Designing a nanobody against a Burkholderiaceae phosphatase

Target phosphatase: MVIEAIVTRLDAAFAQIEATPDSHESRHQRDAIIQWLDRASEEGYRLGLVTTLPAARLSDMFEGQFGRANLDRFSVVVTDANQKDSGSNQHPFDVALQALGVPPERAVAIASSEPERREAEHFGLSRCVSITDTVRSIASAGLH

Starting nanobody, numbered sequentially along its chain: EVQLVESGGGLVQAGGSLRLSCVASGIPLSKFQAAWYRQPPGNERDWVATILRRGTNYADSVKGRFTVSRDNAKNTLYLQMNSLEPEDTATYYCWDIMNRIWGQGTLVTVSS

This is the structural model for those sequences.
């Protein structure tokens, strides 16, 4: 069992952080996200971000709330902010995983809300965790 | 608004080389994540190569012959194609992964 990639869906956390950047909850979510990024780097996983934020807003938020270096830790970023359905039905998780060259069974999803976790499971990522979960290692994340 | 413009296509003899360019506007290229695809005449679009914020990947059919790179100062993505074969004949497209936007394509014809 080999995990090669992490795909993150963090829009709920981003919305909270944008709305109330100084709140306890927003600081907690920021810290949790940074801890996961640090851990992914230490364990050598390829990292993808899927978001509904426009690219410019995502860039501004990372510079203001996470530091620019943390956005650069993602190997791929996919946004569907400006995506009108032009006939493409490719799920943004699929776009990210194809770009990373990693099949879904070798990826773990990290989500910032229950709906985002369910989205990842429905797509076919059987290993899905919340940013607030405590796990011993990313390789064991999302196992029953 | 993100726009991608490919150029550098043309007619080349088998065994030759060609360098394609994709000029991006509307995003800093240092954050640019893109793929090259190609569409042979009468066929579907096939993936060729990907350049990410970190790392590159190639289709088996082009590995060792094609190299993708970028020049941040010129906001330009390149596809260097060596040892070209008639089967490489196609319209080549640049695709912005982040925003999922296609360029208009540039035609490469490899003659025997």
């Amino acid at each position: 069992m080999v995990i090669e990639a992490i795909v993150t869906r963090l829009d709920a956390a981003f919305a909270q952080i944008e709305a109330t950047p100084d709140s306890h909850e927003s600081r907690h979510q920021r810290d949790a996200i940074i801890q996961w990024l640090d851990r992914a780097s230490e364990e050598g996983y390829r990292l993808g971000l899927v978001t509904t934020l426009p690219a410019a807003r995502l860039s501004d938020m990372f510079e203001g709330q996470f530091g620019r270096a943390n956005l650069d830790r993602f190997s791929v970023v996919v946004t569907d902010a400006n995506q009108k359905d032009s006939g493409s039905n490719q799920h943004p998780f699929d776009v990210a995983l194809q770009a990373l060259g990693v099949p879904p069974e070798r990826a773990v999803a990290i989500a910032s809300s229950e709906p985002e976790r369910r989205e990842a499971e429905h797509f076919g990522l059987s290993r899905c965790v919340s940013i607030t979960d405590t796990v011993r290692s990313i390789a064991s994340a999302g196992l029953h | 608004e993100v726009q991608l413009v490919e150029s550098g296509g043309g007619l080349v003899q088998a065994g030759g080389s060609l360098r394609l360019s994709c000029v991006a506007s509307g995003i800093p290229l240092s954050k640019f994540q893109a793929a090259w695809y190609r569409q042979p005449p009468g066929n579907e679009r096939d993936w060729v190569a990907t350049i990410l914020r970190r790392g590159t990947n190639y289709a088996d059919s082009v590995k060792g012959r094609f190299t993708v790179s970028r020049d941040n100062a010129k906001n330009t993505l390149y596809l260097q194609m060596n040892s070209l074969e008639p089967e490489d004949t196609a319209t080549y497209y640049c695709w912005d992964i982040m925003n999922r936007i296609w360029g208009q394509g540039t035609l490469v014809t490899v003659s025997s």

Every structure and binding outcome here is a computational prediction, and none comes from an assay.

The binder's Asn57, in CDR2, hydrogen-bonds to the backbone of target Ala99. How would you rate N57W as a change to binding? Very harmful, the prediction says, so the starting design remains the current lead. The mutant finds no reliable binding position, perhaps because a bulky indole cannot fit where a small polar group meets the target's backbone.

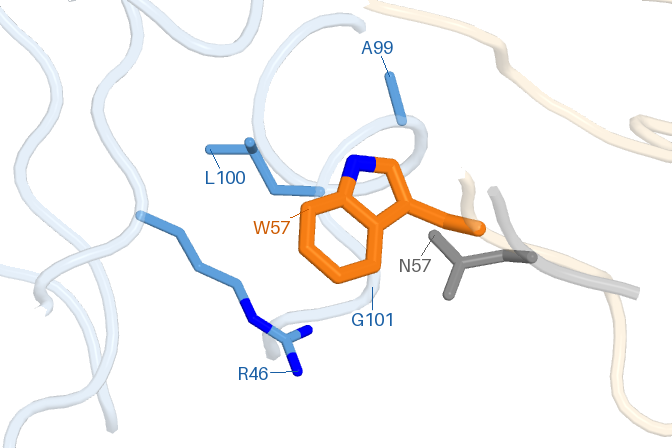
N57W near target Ala99, Leu100 and Gly101, with the old side chain gray, the new one orange and target residues blue. Each close-up shows one of several predicted models, with close polar atoms joined by dashes; the text follows the consensus of the predictions, so the two can differ.

Leu52, also in CDR2, rests against target Ser75, Val76, Ala99 and Leu100. If the current lead acquires L52M, which way does binding move? Upward, by prediction, and the substitution is kept. Methionine touches the same residues except Val76. Added contact does not explain the gain, though a flexible, unbranched chain may fit more comfortably.

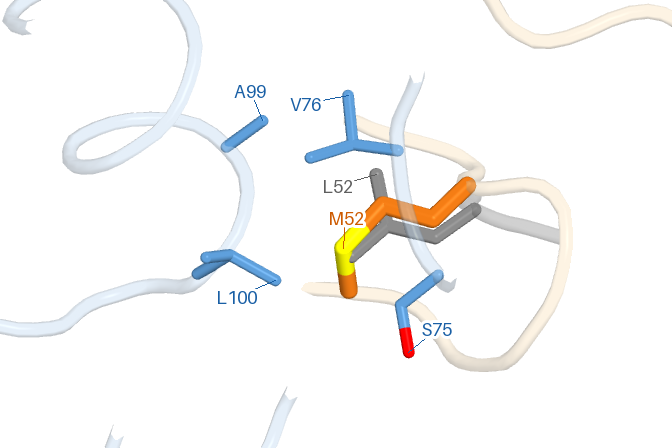
L52M with target Ser75, Val76, Ala99 and Leu100.

In CDR1, Leu29 lies against target Ser59. Does L29F sacrifice binding strength? No, predicted strength is about the same, and leucine stays. The ring keeps Ser59 and reaches target Leu71, while binder Pro28 loses target Ala56. These and other small adjustments seem to cancel out.

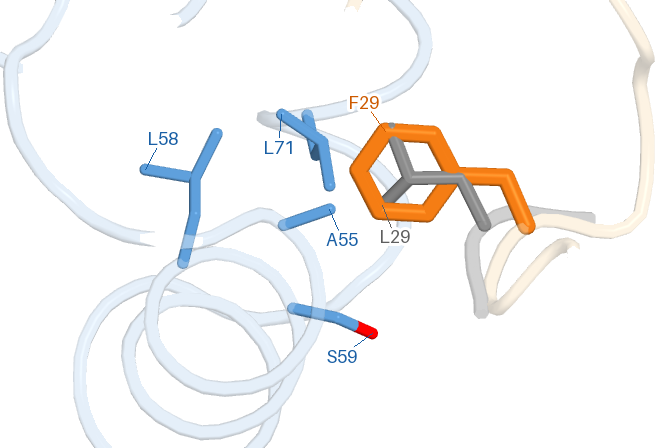
L29F with target Ala55, Leu58, Ser59 and Leu71.

Arg100, in CDR3, forms a salt bridge with target Asp80, touches Val78 and hydrogen-bonds to the backbones of Thr79 and Gln90. Would you expect R100N to destabilise the complex? No, the modelled complex is stabilised, and this mutant becomes the current lead. Asparagine only grazes target Thr79 and Asp80, but the binder shifts. Its Pro28 and Leu29 lose contacts, while framework Tyr37 hydrogen-bonds to target Gln90 and framework Trp47 meets target Gln98. Removing the long arginine may let the framework settle against the target.

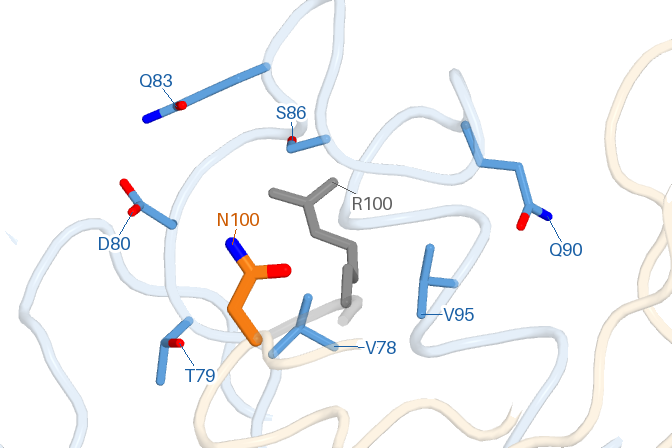
R100N with target Val78, Thr79, Asp80 and Gln90.

Met98, in CDR3, contacts target Ala55 and Val77, and its backbone hydrogen-bonds to Thr79. Can you tell whether M98Y compromises binding? It is predicted to strengthen it, and tyrosine is carried forward. The earlier contacts persist, joined by packing against target Leu71 and Thr79 and a hydrogen bond to the Ala55 backbone. A broad ring probably covers this largely hydrophobic patch more fully.

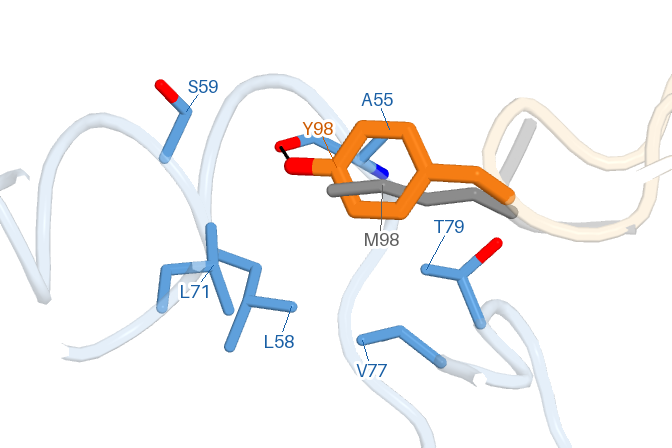
M98Y with target Ala55, Leu71, Val77 and Thr79.

The binder's Asn57 still bonds to the backbone of target Ala99. Does binding survive N57T intact? Yes, it is predicted to be essentially unchanged, and asparagine stays. Threonine bonds to the backbones of target Gln98 and Ala99 and rests against Ala99. It appears to be an equivalent compact polar residue, with no benefit from the extra bond.

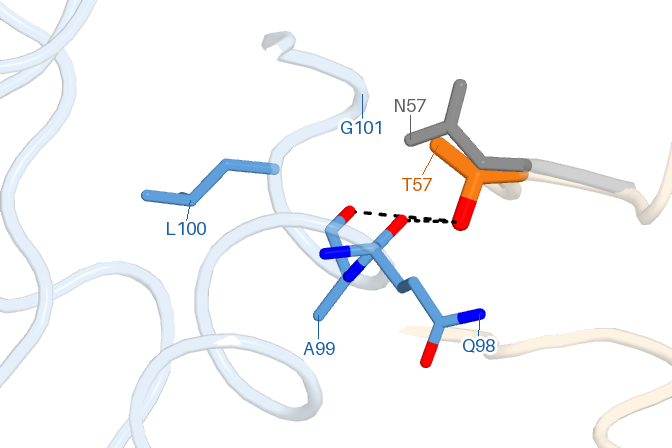
N57T with target Gln98, Ala99, Leu100 and Gly101.

In CDR3, Ile97 nestles against target Val78 and Val95. How would you rate I97L together with N57S, which replaces the binder residue bonded to target Ala99? Harmful, by prediction, so neither is kept. Ser57 bonds to the backbones of target Gln98 and Ala99, while Leu97 keeps Val95 but loses Val78. Poorer packing at either position could be responsible, and this mutant cannot separate them.

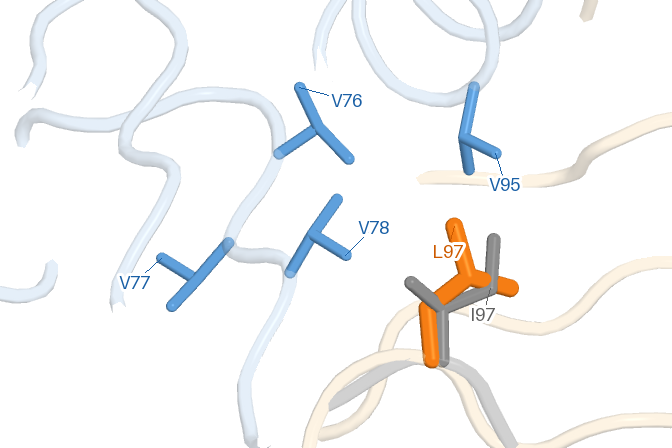
I97L with target Val76, Val77, Val78 and Val95.

The binder's Met52 now lies against target Ser75 and Ala99. If the current lead takes on M52F, where does binding go? Sharply downward in the prediction, so methionine stays. Phenylalanine hardly brushes either residue, which suggests that a rigid ring cannot settle into the space available to an aliphatic chain.

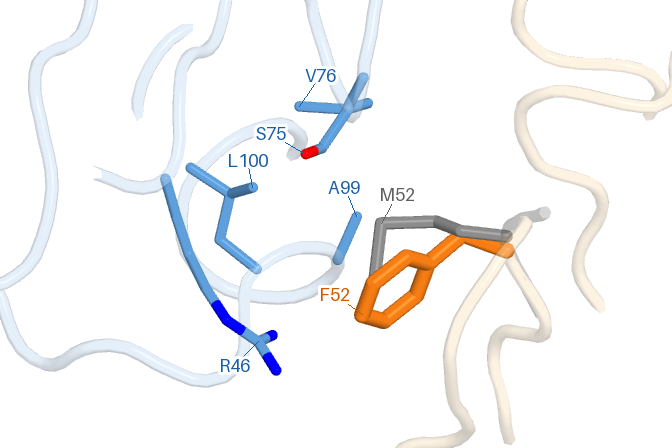
M52F with target Ser75, Val76, Ala99 and Leu100.

In CDR1, Lys31 skims target Asp72, while Gln33 touches Val76 and hydrogen-bonds to the Val77 backbone. Do K31T and Q33A together sacrifice binding strength? No, predicted strength improves, and both enter the current lead. Thr31 has no lasting contact. Ala33 keeps target Val76 and forms a backbone-to-backbone hydrogen bond with Ser75, and the binder's Phe32 now meets target Leu71, Asp72 and Val77. Shorter side chains may let the loop lie closer, though neither substitution can take the credit alone.

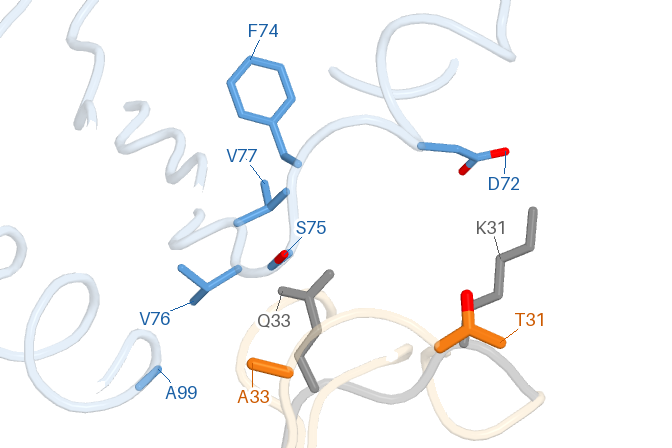
Q33A and K31T with target Asp72, Ser75, Val76 and Val77.

The binder's Ile97 still touches target Val78 and Val95. Would you expect I97L by itself to destabilise the complex? No, computed stability is about the same, and isoleucine stays. Leucine again loses Val78, and binder Ala33 loses its bond to target Ser75, but a new backbone bond between binder Tyr98 and target Val77 may compensate. The earlier double mutant may therefore have suffered from N57S or from the combination, although the current lead has changed since then.

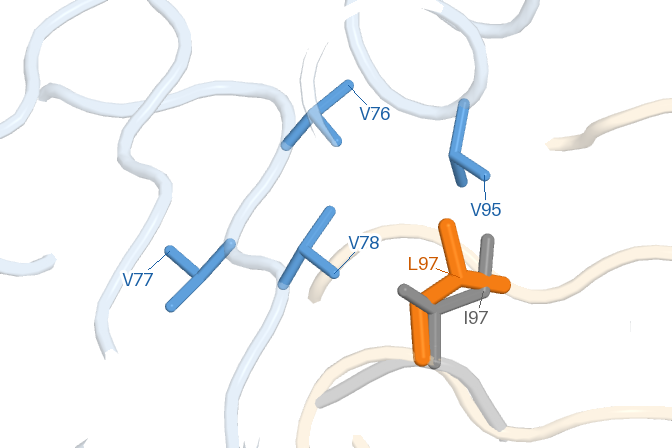
I97L with target Val76, Val77, Val78 and Val95.

Met52 of the binder sits among target Ser75, Ala99 and Leu100. Can you tell whether M52W compromises binding? Yes, severely, according to the prediction, and it is discarded. The binder moves, placing tryptophan against target Arg39, Glu43 and Ile138, while binder Tyr37 and Arg53 lose hydrogen bonds. As with phenylalanine, the ring seems too bulky for the original site.

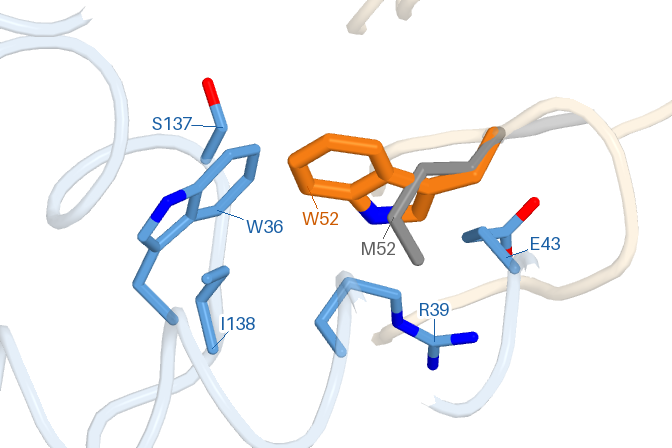
M52W with target Arg39, Glu43 and Ile138, with the old binder overlaid on the new pose.

The binder's Ala33 touches target Val76 and bonds to the Ser75 backbone, while its Ile97 contacts target Val78 and Val95. Does binding survive A33Q with I97F intact? No, it is predicted to weaken greatly, and neither is kept. Gln33 trades the Ser75 bond for one to the Val77 backbone. Phe97 leaves both its valines for Val76 and makes a backbone bond with Thr79. Binder Met52, Arg53 and Tyr98 also lose contacts. Two larger side chains may crowd the same target strand, but their separate effects are unknown.

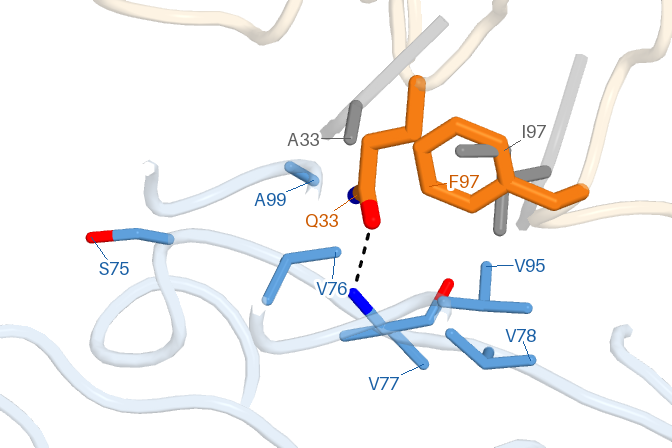
I97F and A33Q with target Ser75, Val76, Val77, Val78 and Val95.

The binder's Tyr98 covers target Ala55, Leu71, Val77 and Thr79 and hydrogen-bonds to the Ala55 backbone. How would you rate Y98F? Roughly neutral for predicted binding, so tyrosine stays. Phenylalanine loses the Ala55 bond but keeps all the packing and the backbone bond to Thr79. The ring, then, seems to matter more than the hydroxyl.

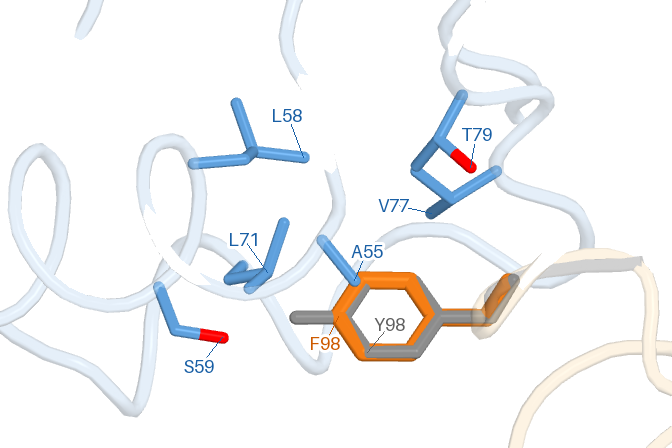
Y98F with target Ala55, Leu71, Val77 and Thr79.

Asn57 of the binder retains its bond to the target's Ala99 backbone. Were the current lead to acquire N57F, which way would binding move? Steeply downward, by prediction, and asparagine remains. As with tryptophan, no dependable pose emerges. A ring probably overfills the space, and this one cannot supply the side-chain hydrogen bond either.

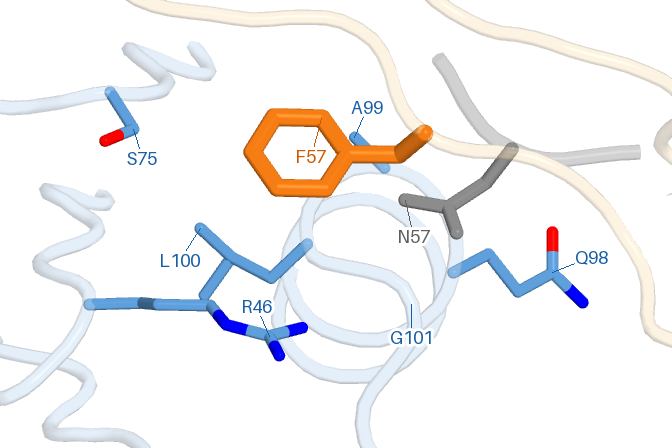
N57F with target Gln98, Ala99, Leu100 and Gly101.

In CDR3, Asn99 makes only glancing contact with target Ala55 and Thr79. Does N99A sacrifice binding strength? No, predicted strength is roughly preserved, and the current lead stands. Alanine is just as peripheral, and binder Tyr98 and Trp102 lose a little packing at no evident cost. The amide apparently contributes little.

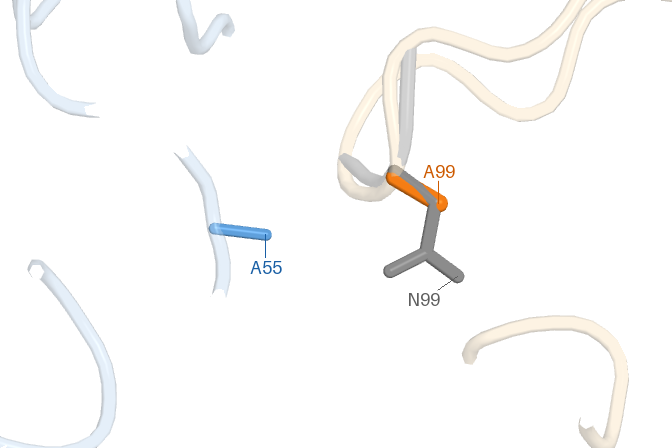
N99A with target Ala55.

The binder's Tyr98 still spans target Ala55, Leu71, Val77 and Thr79. Would you expect Y98A to destabilise the complex? Yes, the modelled complex is greatly destabilised, and tyrosine stays. Alanine keeps only the Val77 contact and the backbone bond to Thr79, while binder Phe32, Ala33 and Arg53 lose contacts too. The large side chain probably both fills the patch and steadies the neighbouring loops.

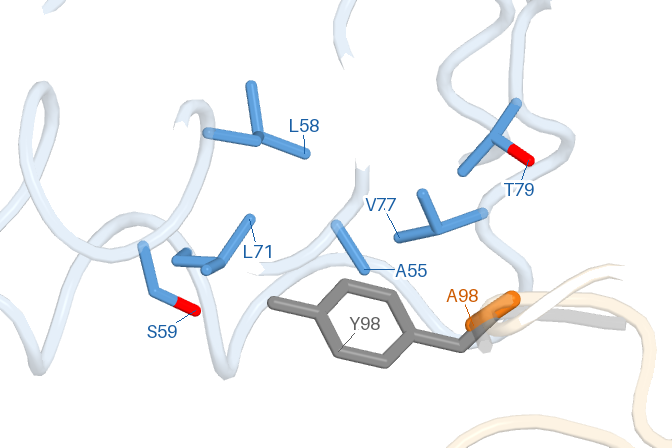
Y98A with target Ala55, Leu71, Val77 and Thr79.

The best design overall carries K31T, Q33A, L52M, M98Y and R100N. It is predicted to bind far better than the starting nanobody, with a confidently modelled interface.

Final nanobody: EVQLVESGGGLVQAGGSLRLSCVASGIPLSTFAAAWYRQPPGNERDWVATIMRRGTNYADSVKGRFTVSRDNAKNTLYLQMNSLEPEDTATYYCWDIYNNIWGQGTLVTVSS

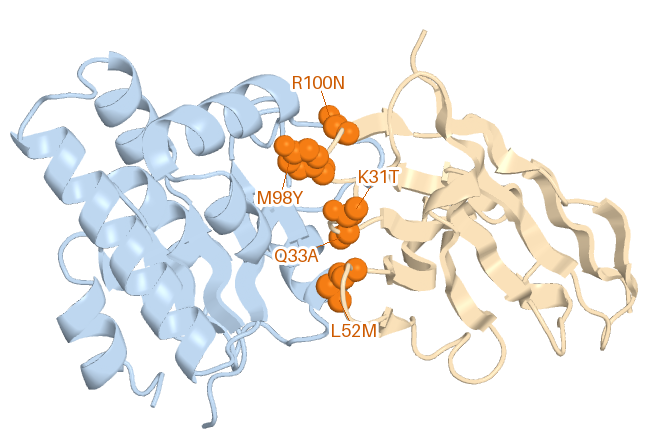
The whole final complex, with the target pale blue, the binder pale orange and side chains that differ from the start as orange spheres.

The predictions favor a binder that lies close along the target's Ser75 to Thr79 stretch, bonding to its backbone and covering the hydrophobic surface on either side. On one side, binder position 98 does best with an aromatic ring over target Ala55, Leu71 and Val77, with binder Phe32 alongside. On the other, the predictions favor methionine at binder position 52, against target Ala99 and Leu100, and isoleucine or leucine at 97, against target Val95.

Around this core, they favor asparagine or threonine at binder position 57, asparagine over arginine at 100, and the short pair Thr31 and Ala33. Binder Arg53 bonds to the backbones of target Asp72 and Phe74, and framework Tyr37, Trp47 and Trp102 extend the interface, though none of these was varied. The clearest changes to avoid, by prediction, are aromatic rings at binder positions 52 and 57, alanine at 98, and Gln33 combined with Phe97.